User: The target is 8-oxo-dGTP diphosphatase from Spirochaetota.

Target sequence: MNQSIAGIVYTDGKFLVGRRLPGGQMGGRWEFPGGKVEPGETPEQTIVREFREEFALAAEPGECITTVHFENNAGPVVLYAYRVFLSHDEKVTLSEHTDLAWETIDAVEALDLVNSDRLLIPALRKWCLNEPDC

Starting nanobody, numbered sequentially: EVQLVESGGGLVQAGGSLRLSCAASGRLPSNLYMGWFRQAPGKERTFVARIIWRGGNTYYADSVKGRFTISRDNAKNTVYLQMNSLKPEDTAIYYCAAWAFTLDFQYKYYWGQGTQVTVSS

Modelled complex:
Amino acid sequence: MNQSIAGIVYTDGKFLVGRRLPGGQMGGRWEFPGGKVEPGETPEQTIVREFREEFALAAEPGECITTVHFENNAGPVVLYAYRVFLSHDEKVTLSEHTDLAWETIDAVEALDLVNSDRLLIPALRKWCLNEPDC
Amino acid sequence: EVQLVESGGGLVQAGGSLRLSCAASGRLPSNLYMGWFRQAPGKERTFVARIIWRGGNTYYADSVKGRFTISRDNAKNTVYLQMNSLKPEDTAIYYCAAWAFTLDFQYKYYWGQGTQVTVSS
Repeated sequence: MNQSIAGIVYTDGKFLVGRRLPGGQMGGRWEFPGGKVEPGETPEQTIVREFREEFALAAEPGECITTVHFENNAGPVVLYAYRVFLSHDEKVTLSEHTDLAWETIDAVEALDLVNSDRLLIPALRKWCLNEPDC
Repeated sequence: EVQLVESGGGLVQAGGSLRLSCAASGRLPSNLYMGWFRQAPGKERTFVARIIWRGGNTYYADSVKGRFTISRDNAKNTVYLQMNSLKPEDTAIYYCAAWAFTLDFQYKYYWGQGTQVTVSS
């Protein structure tokens, strides 16, 4: 089974989302930062690698908030949503997204999200109630 | 905002132990880091250890790994630094710090007043 992660960066009542580069099936849509778990990697290692590669940011994985399942062209996928803490004071660099935004959960739900990330919204809404400023 | 009060510094012989405390007050943001820096006489302030407040993830400077342990007590909003196997080169003013990313990807830091640790032979 293929594994993917979504990194959940949350502060001041808002979630970090990025807009994908144009092109491809989901081009131009919004997503939580993340990517595929590579062979020999844990989801936690994937979070660290993806944030470094996509944003040049150091990241610390926290709890797994939720797990969802979906299918794509390569078969079934399990998607893990992990809390992510940013751990380094570097300028953000975008390599796989055109834009970043900080949005409340309601505003995130209103975005043109990639299909798999929309599955996370109910669990993130519940999780957020236990966090400051939700 | 966040206010920090250190305690627990003092004079200790080499090989001894000491525990520093840092009590935090105010509203603690969800993404807060807390930790310790130290400044030896005539030197710049350097990182010692930190803990992610909500996650509990720890990180240590190489010079203190295996000797120092950072921990937290969520009920007391307090972070501790247990310092074992102390050496004269650990002599410094120890500062509690708290920090978090803001929405514009900058750090906001809060600092304590500092507490002196002196390690004698």

Model: Every structure and binding effect discussed here is predicted by computation, not measured.

User: Would S30->E with Y107->N hurt how this binder sticks to the target?

Model: Yes, the pair is predicted to hurt badly, leaving no reliable pose. In the parent sequence, the best design so far, CDR1's S30 hydrogen-bonds to target R83 and E131, while CDR3's Y107 rests on target S87 and H88. Glutamate may repel E131 and asparagine offers less surface, but their effects can't be separated.

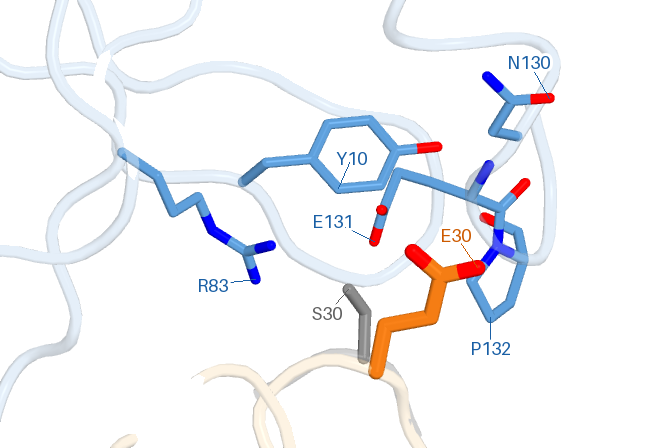
S30->E overlaid on the earlier pose near target Y10, R83 and E131, with the old side chain gray, the new one orange and target residues blue. Dashes in these pictures mark polar contacts in a single prediction; a bond that most other predictions lack is treated as absent in the text.

User: Is L103->E with Y107->I an improvement over the parent sequence?

Model: No, it's a large predicted setback, again without a trustworthy pose. L103 in CDR3 lies against target D12 and W102, where an added negative charge plausibly fits poorly. Isoleucine also lacks Y107's ring and hydroxyl.

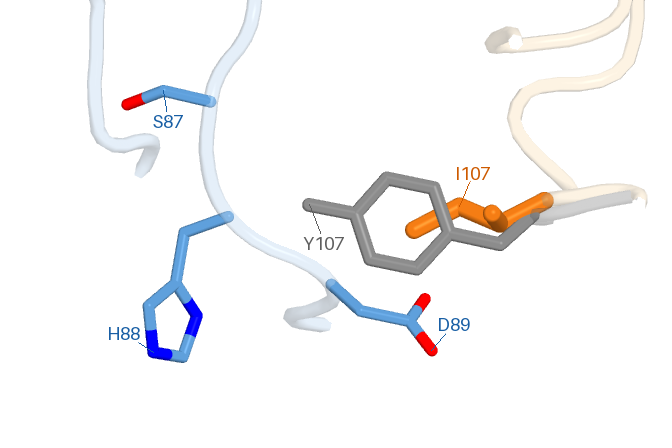
Y107->I overlaid on the earlier pose beside target S87, H88 and D89.

User: Does the G55->A variant bind less well than the parent sequence?

Model: No, it's predicted to bind better, and becomes the new parent. Glycine in CDR2 only grazes target F85, whereas alanine packs against it. The added methyl probably covers this hydrophobic patch well enough to outweigh binder R54 losing its own contact with F85.

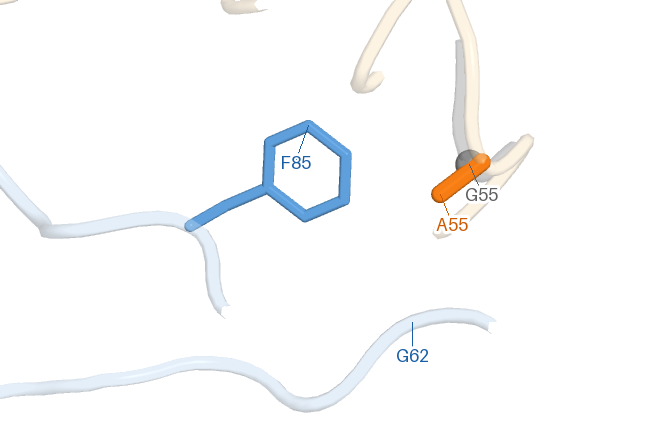
G55->A with target G62 and F85.

User: Is F101->L with Y107->F harmful or helpful?

Model: Helpful, according to the prediction, so both carry forward. In CDR3, leucine keeps the contact with target L86. F107 gives up tyrosine's hydrogen bonds to the backbone of target L86, S87 and H88, but its ring stays on S87 and H88 and reaches D89. Those bonds seem dispensable, though neither substitution can claim the gain alone.

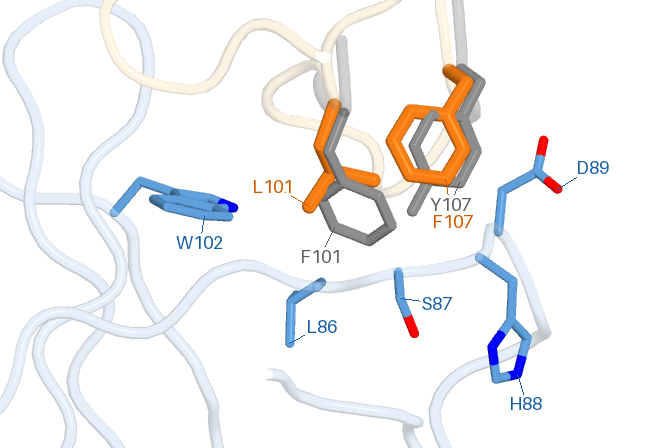
F101->L and Y107->F among target L86, S87, H88, D89 and W102.

User: Is A55->G with L103->P neutral as far as binding goes?

Model: No, it's predicted to be very detrimental. Glycine surrenders the packing on target F85. Proline keeps the packing and backbone hydrogen bond with target W102, but loses leucine's reach to T11 and D12. Binder S30 also loses its side-chain bonds to target R83 and E131, so the damage seems to spread.

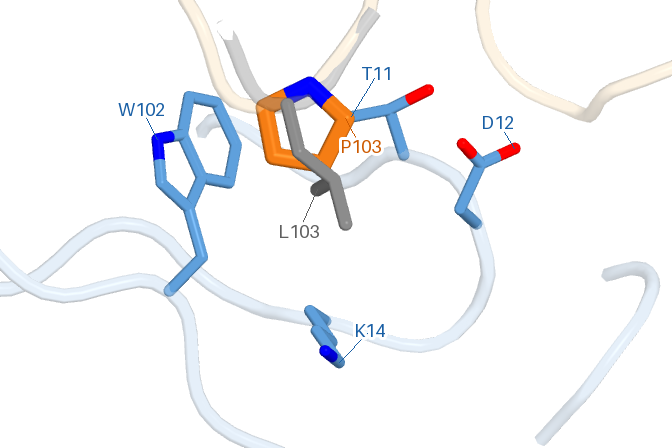
L103->P near target T11, D12 and W102.

User: Does Y33->P with F107->Y weaken the interaction?

Model: Yes, the predicted interaction weakens sharply, and no dependable pose emerges. Y33 in CDR1 hydrogen-bonds to the backbone of target L86; proline can't reach it and may distort the binder's own backbone. Earlier parents accommodate Y107, which makes proline the likelier cause.

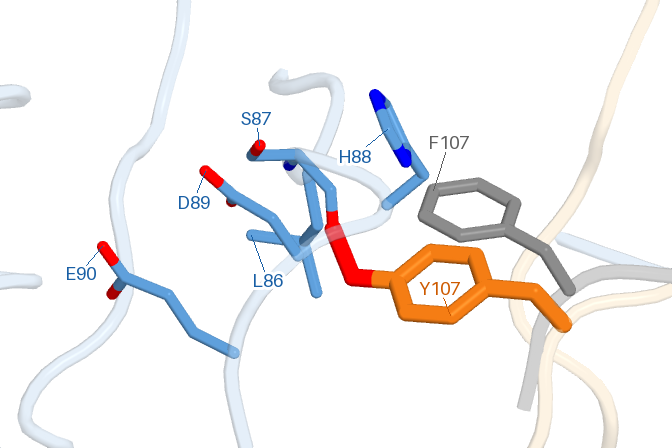
F107->Y beside target residues L86 to E90.

User: Would R50->V with L103->Y hurt binding?

Model: Yes, it's expected to hurt greatly, and the binder's placement becomes uncertain. Valine cannot replace the salt bridge from CDR2's R50 to target E60. Tyrosine may also be too bulky for leucine's spot against target T11, D12 and W102.

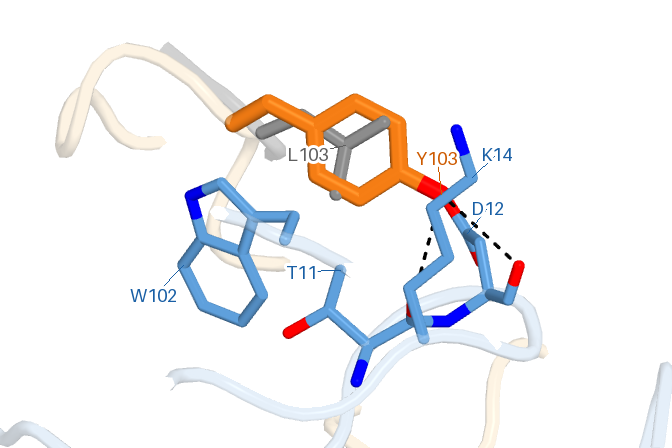
L103->Y near target T11, D12 and W102.

User: Does Q106->T improve on the parent sequence?

Model: No, it's predicted to be on par, and the parent stays. Glutamine in CDR3 just brushes target D89, while threonine packs against it. That contact apparently adds little.

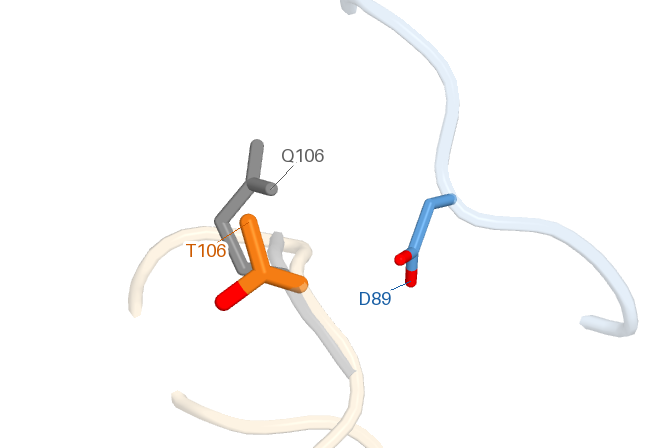
Q106->T next to target D89.

User: Does the N31->S variant bind less well?

Model: No, it should bind about as well, and isn't adopted. Serine, also small and polar, preserves CDR1's hydrogen bond to target T11. Other shifts may cancel out: binder L101 gains contacts with target T11 and W102, while binder L103 leaves T11 and R27 loses its salt bridge to target D133.

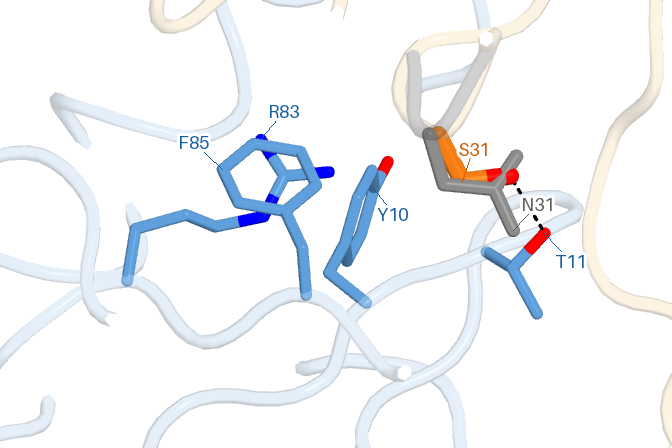
N31->S among target Y10, T11, R83 and F85.

User: Does R54->G harm or help?

Model: It's predicted to help, and joins the parent sequence. CDR2 loses a salt bridge to target E131, and glycine makes no lasting contact. CDR1 resettles, however: R27 and P29 pack against target P132, and S30 gains a backbone bond to E131, at the cost of contacts with target D133, Y10 and R83. Removing the long arginine may allow a better overall fit.

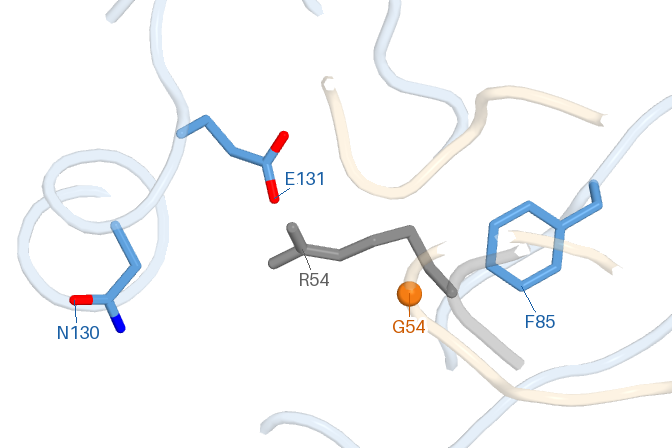
R54->G near target F85, N130 and E131.

User: Is Y33->F a neutral change?

Model: No, it's detrimental in the prediction. The ring packs against target S87, but without the hydroxyl it cannot hydrogen-bond to the backbone of target L86. Binder S30 also loses its bond to target R83, suggesting that this hydroxyl helps position CDR1.

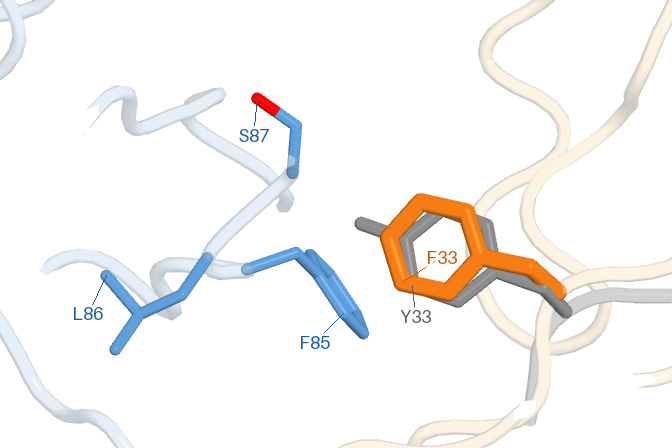
Y33->F beside target F85, L86 and S87.

User: Does R27->Y with N31->S weaken the interaction?

Model: Yes, the modelled interaction is weaker. Y27 keeps target P132 and adds packing and a hydrogen bond with D133, but binder P29 leaves P132. In this parent, N31 hydrogen-bonds to target T11 and the Y10 backbone and packs against F85; the shorter serine hardly reaches them. Either substitution could contribute.

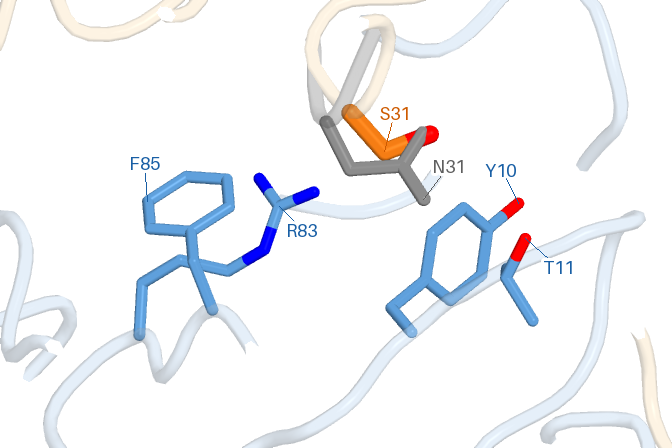
N31->S with target Y10, T11, R83 and F85.

User: Would R27->Y alone hurt?

Model: Yes, it's predicted to hurt a lot. Tyrosine touches target P132 as arginine does, but binder P29 loses P132, S30 loses its backbone bond to target E131, and L101 stops packing against target T11. The rigid ring may unsettle the neighboring residues. The contacts don't explain why the loss is smaller alongside N31->S.

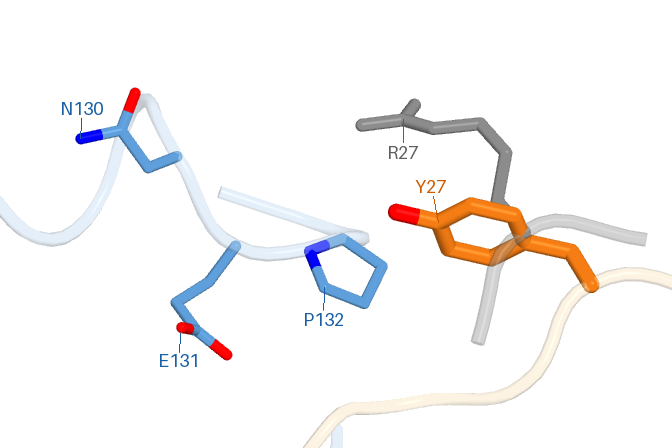
R27->Y near target N130, E131 and P132.

User: Is R50->K an improvement?

Model: No, it's a predicted step backward. Lysine keeps the salt bridge to target E60, and binder Y33 and Y59 gain contacts there, but binder N57 loses its hydrogen bond and packing with E60. Arginine's broader charged group may organize this site in a way that charge alone cannot.

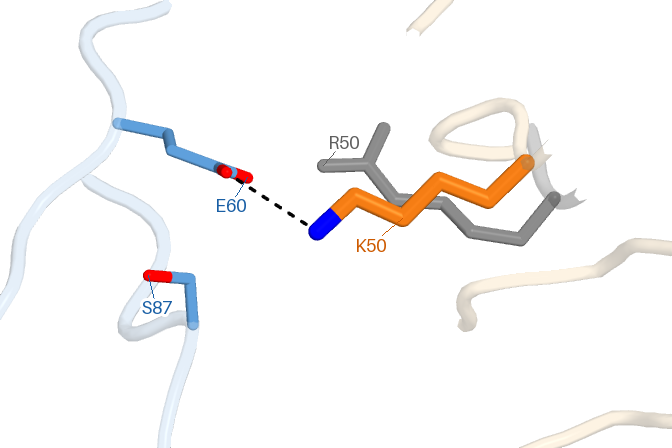
R50->K with target E60 and S87.

User: Does R27->Y with Q106->T bind less well than the parent sequence?

Model: Yes, much less well in the model. Y27 moves from target P132 to D133, and T106, like glutamine, only skims target D89. Binder P29, S30 and L101 lose the same contacts as with R27->Y alone, pointing to the tyrosine as the main cause.

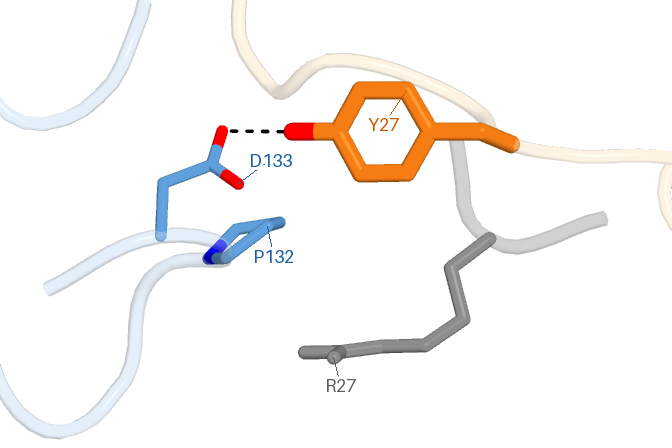
R27->Y near target P132 and D133, with the old binder overlaid on the new pose.

User: Is N31->F with A55->I harmful or helpful?

Model: Very harmful, the prediction suggests. F31 holds no stable contact, forfeiting asparagine's links to target Y10, T11 and F85. I55 stays on F85 and reaches target G62, while binder S30 loses its backbone bond to target E131. The lost polar contacts are a plausible cause, though isoleucine's bulk may contribute.

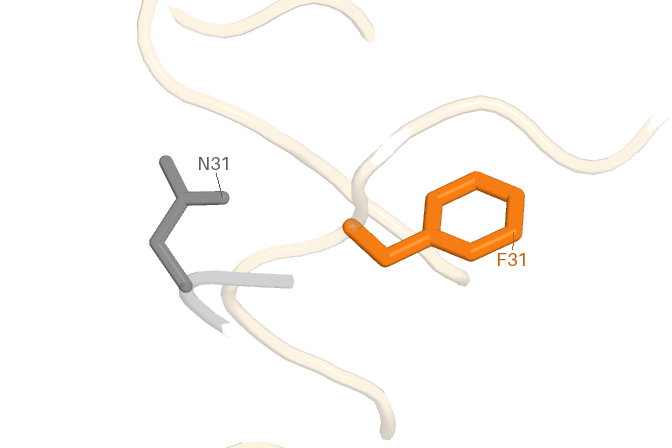
N31->F with the old binder overlaid on the new pose and no target residue close enough to draw.

User: Is S30->T with L101->I neutral for binding?

Model: No, it's computed to be detrimental. T30 keeps the side-chain bonds to target R83 and E131 and packs against E131, but loses the backbone bond to it. I101 retains target T11 and L86 but misses W102. Both new side chains branch near the backbone, which may spoil the fit at either site.

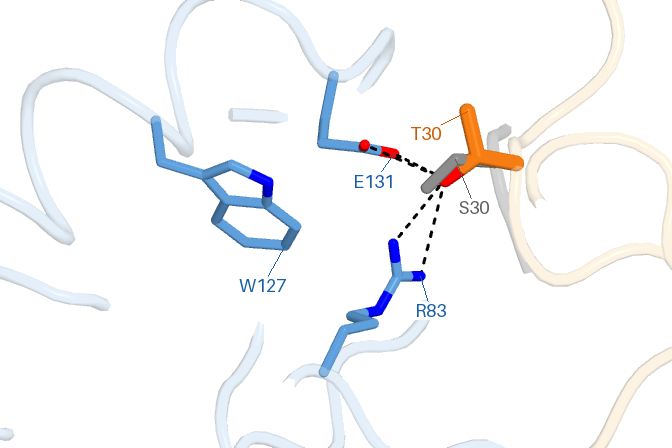
S30->T among target R83, W127 and E131.

User: Which design is best overall, and what does this target want from a binder?

Model: The best carries R54->G, G55->A, F101->L and Y107->F. It is predicted to bind far better than the starting nanobody, with a confidently modelled interface.

Its sequence: EVQLVESGGGLVQAGGSLRLSCAASGRLPSNLYMGWFRQAPGKERTFVARIIWGAGNTYYADSVKGRFTISRDNAKNTVYLQMNSLKPEDTAIYYCAAWALTLDFQFKYYWGQGTQVTVSS

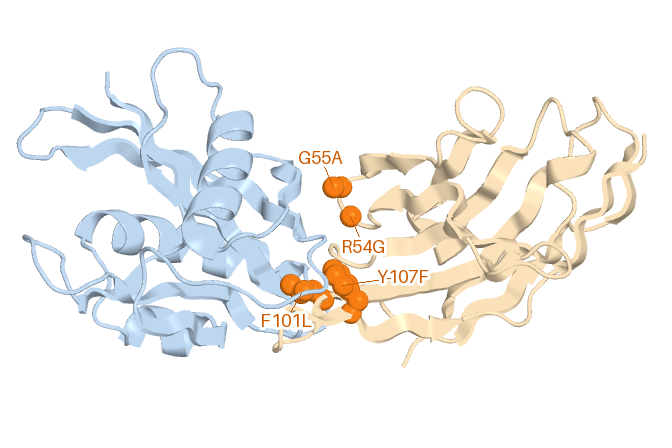
The final complex, with the target pale blue, the binder pale orange and side chains that differ from the start as orange spheres.

The predictions favor a hydrophobic CDR3: L101 against target T11, L86 and W102, L103 against W102, and F107 along S87 to D89. Binder F105, never varied, sits among target L16, L57, L86, V92, L100 and W102.

In CDR2, they favor arginine at 50, sharing target E60 with binder N57, glycine at 54, and alanine at 55 against target F85. In CDR1, they favor small polar residues, S30 for target R83 and E131 and N31 for Y10 and T11, along with Y33's hydroxyl for the L86 backbone and R27 and P29 against P132.

They argue against tyrosine at binder position 27, phenylalanine at 33 and lysine at 50. Replacing S30 or L103, or putting proline at 33 or a bulky ring at 31, also looks unfavorable, though that evidence comes only from paired substitutions.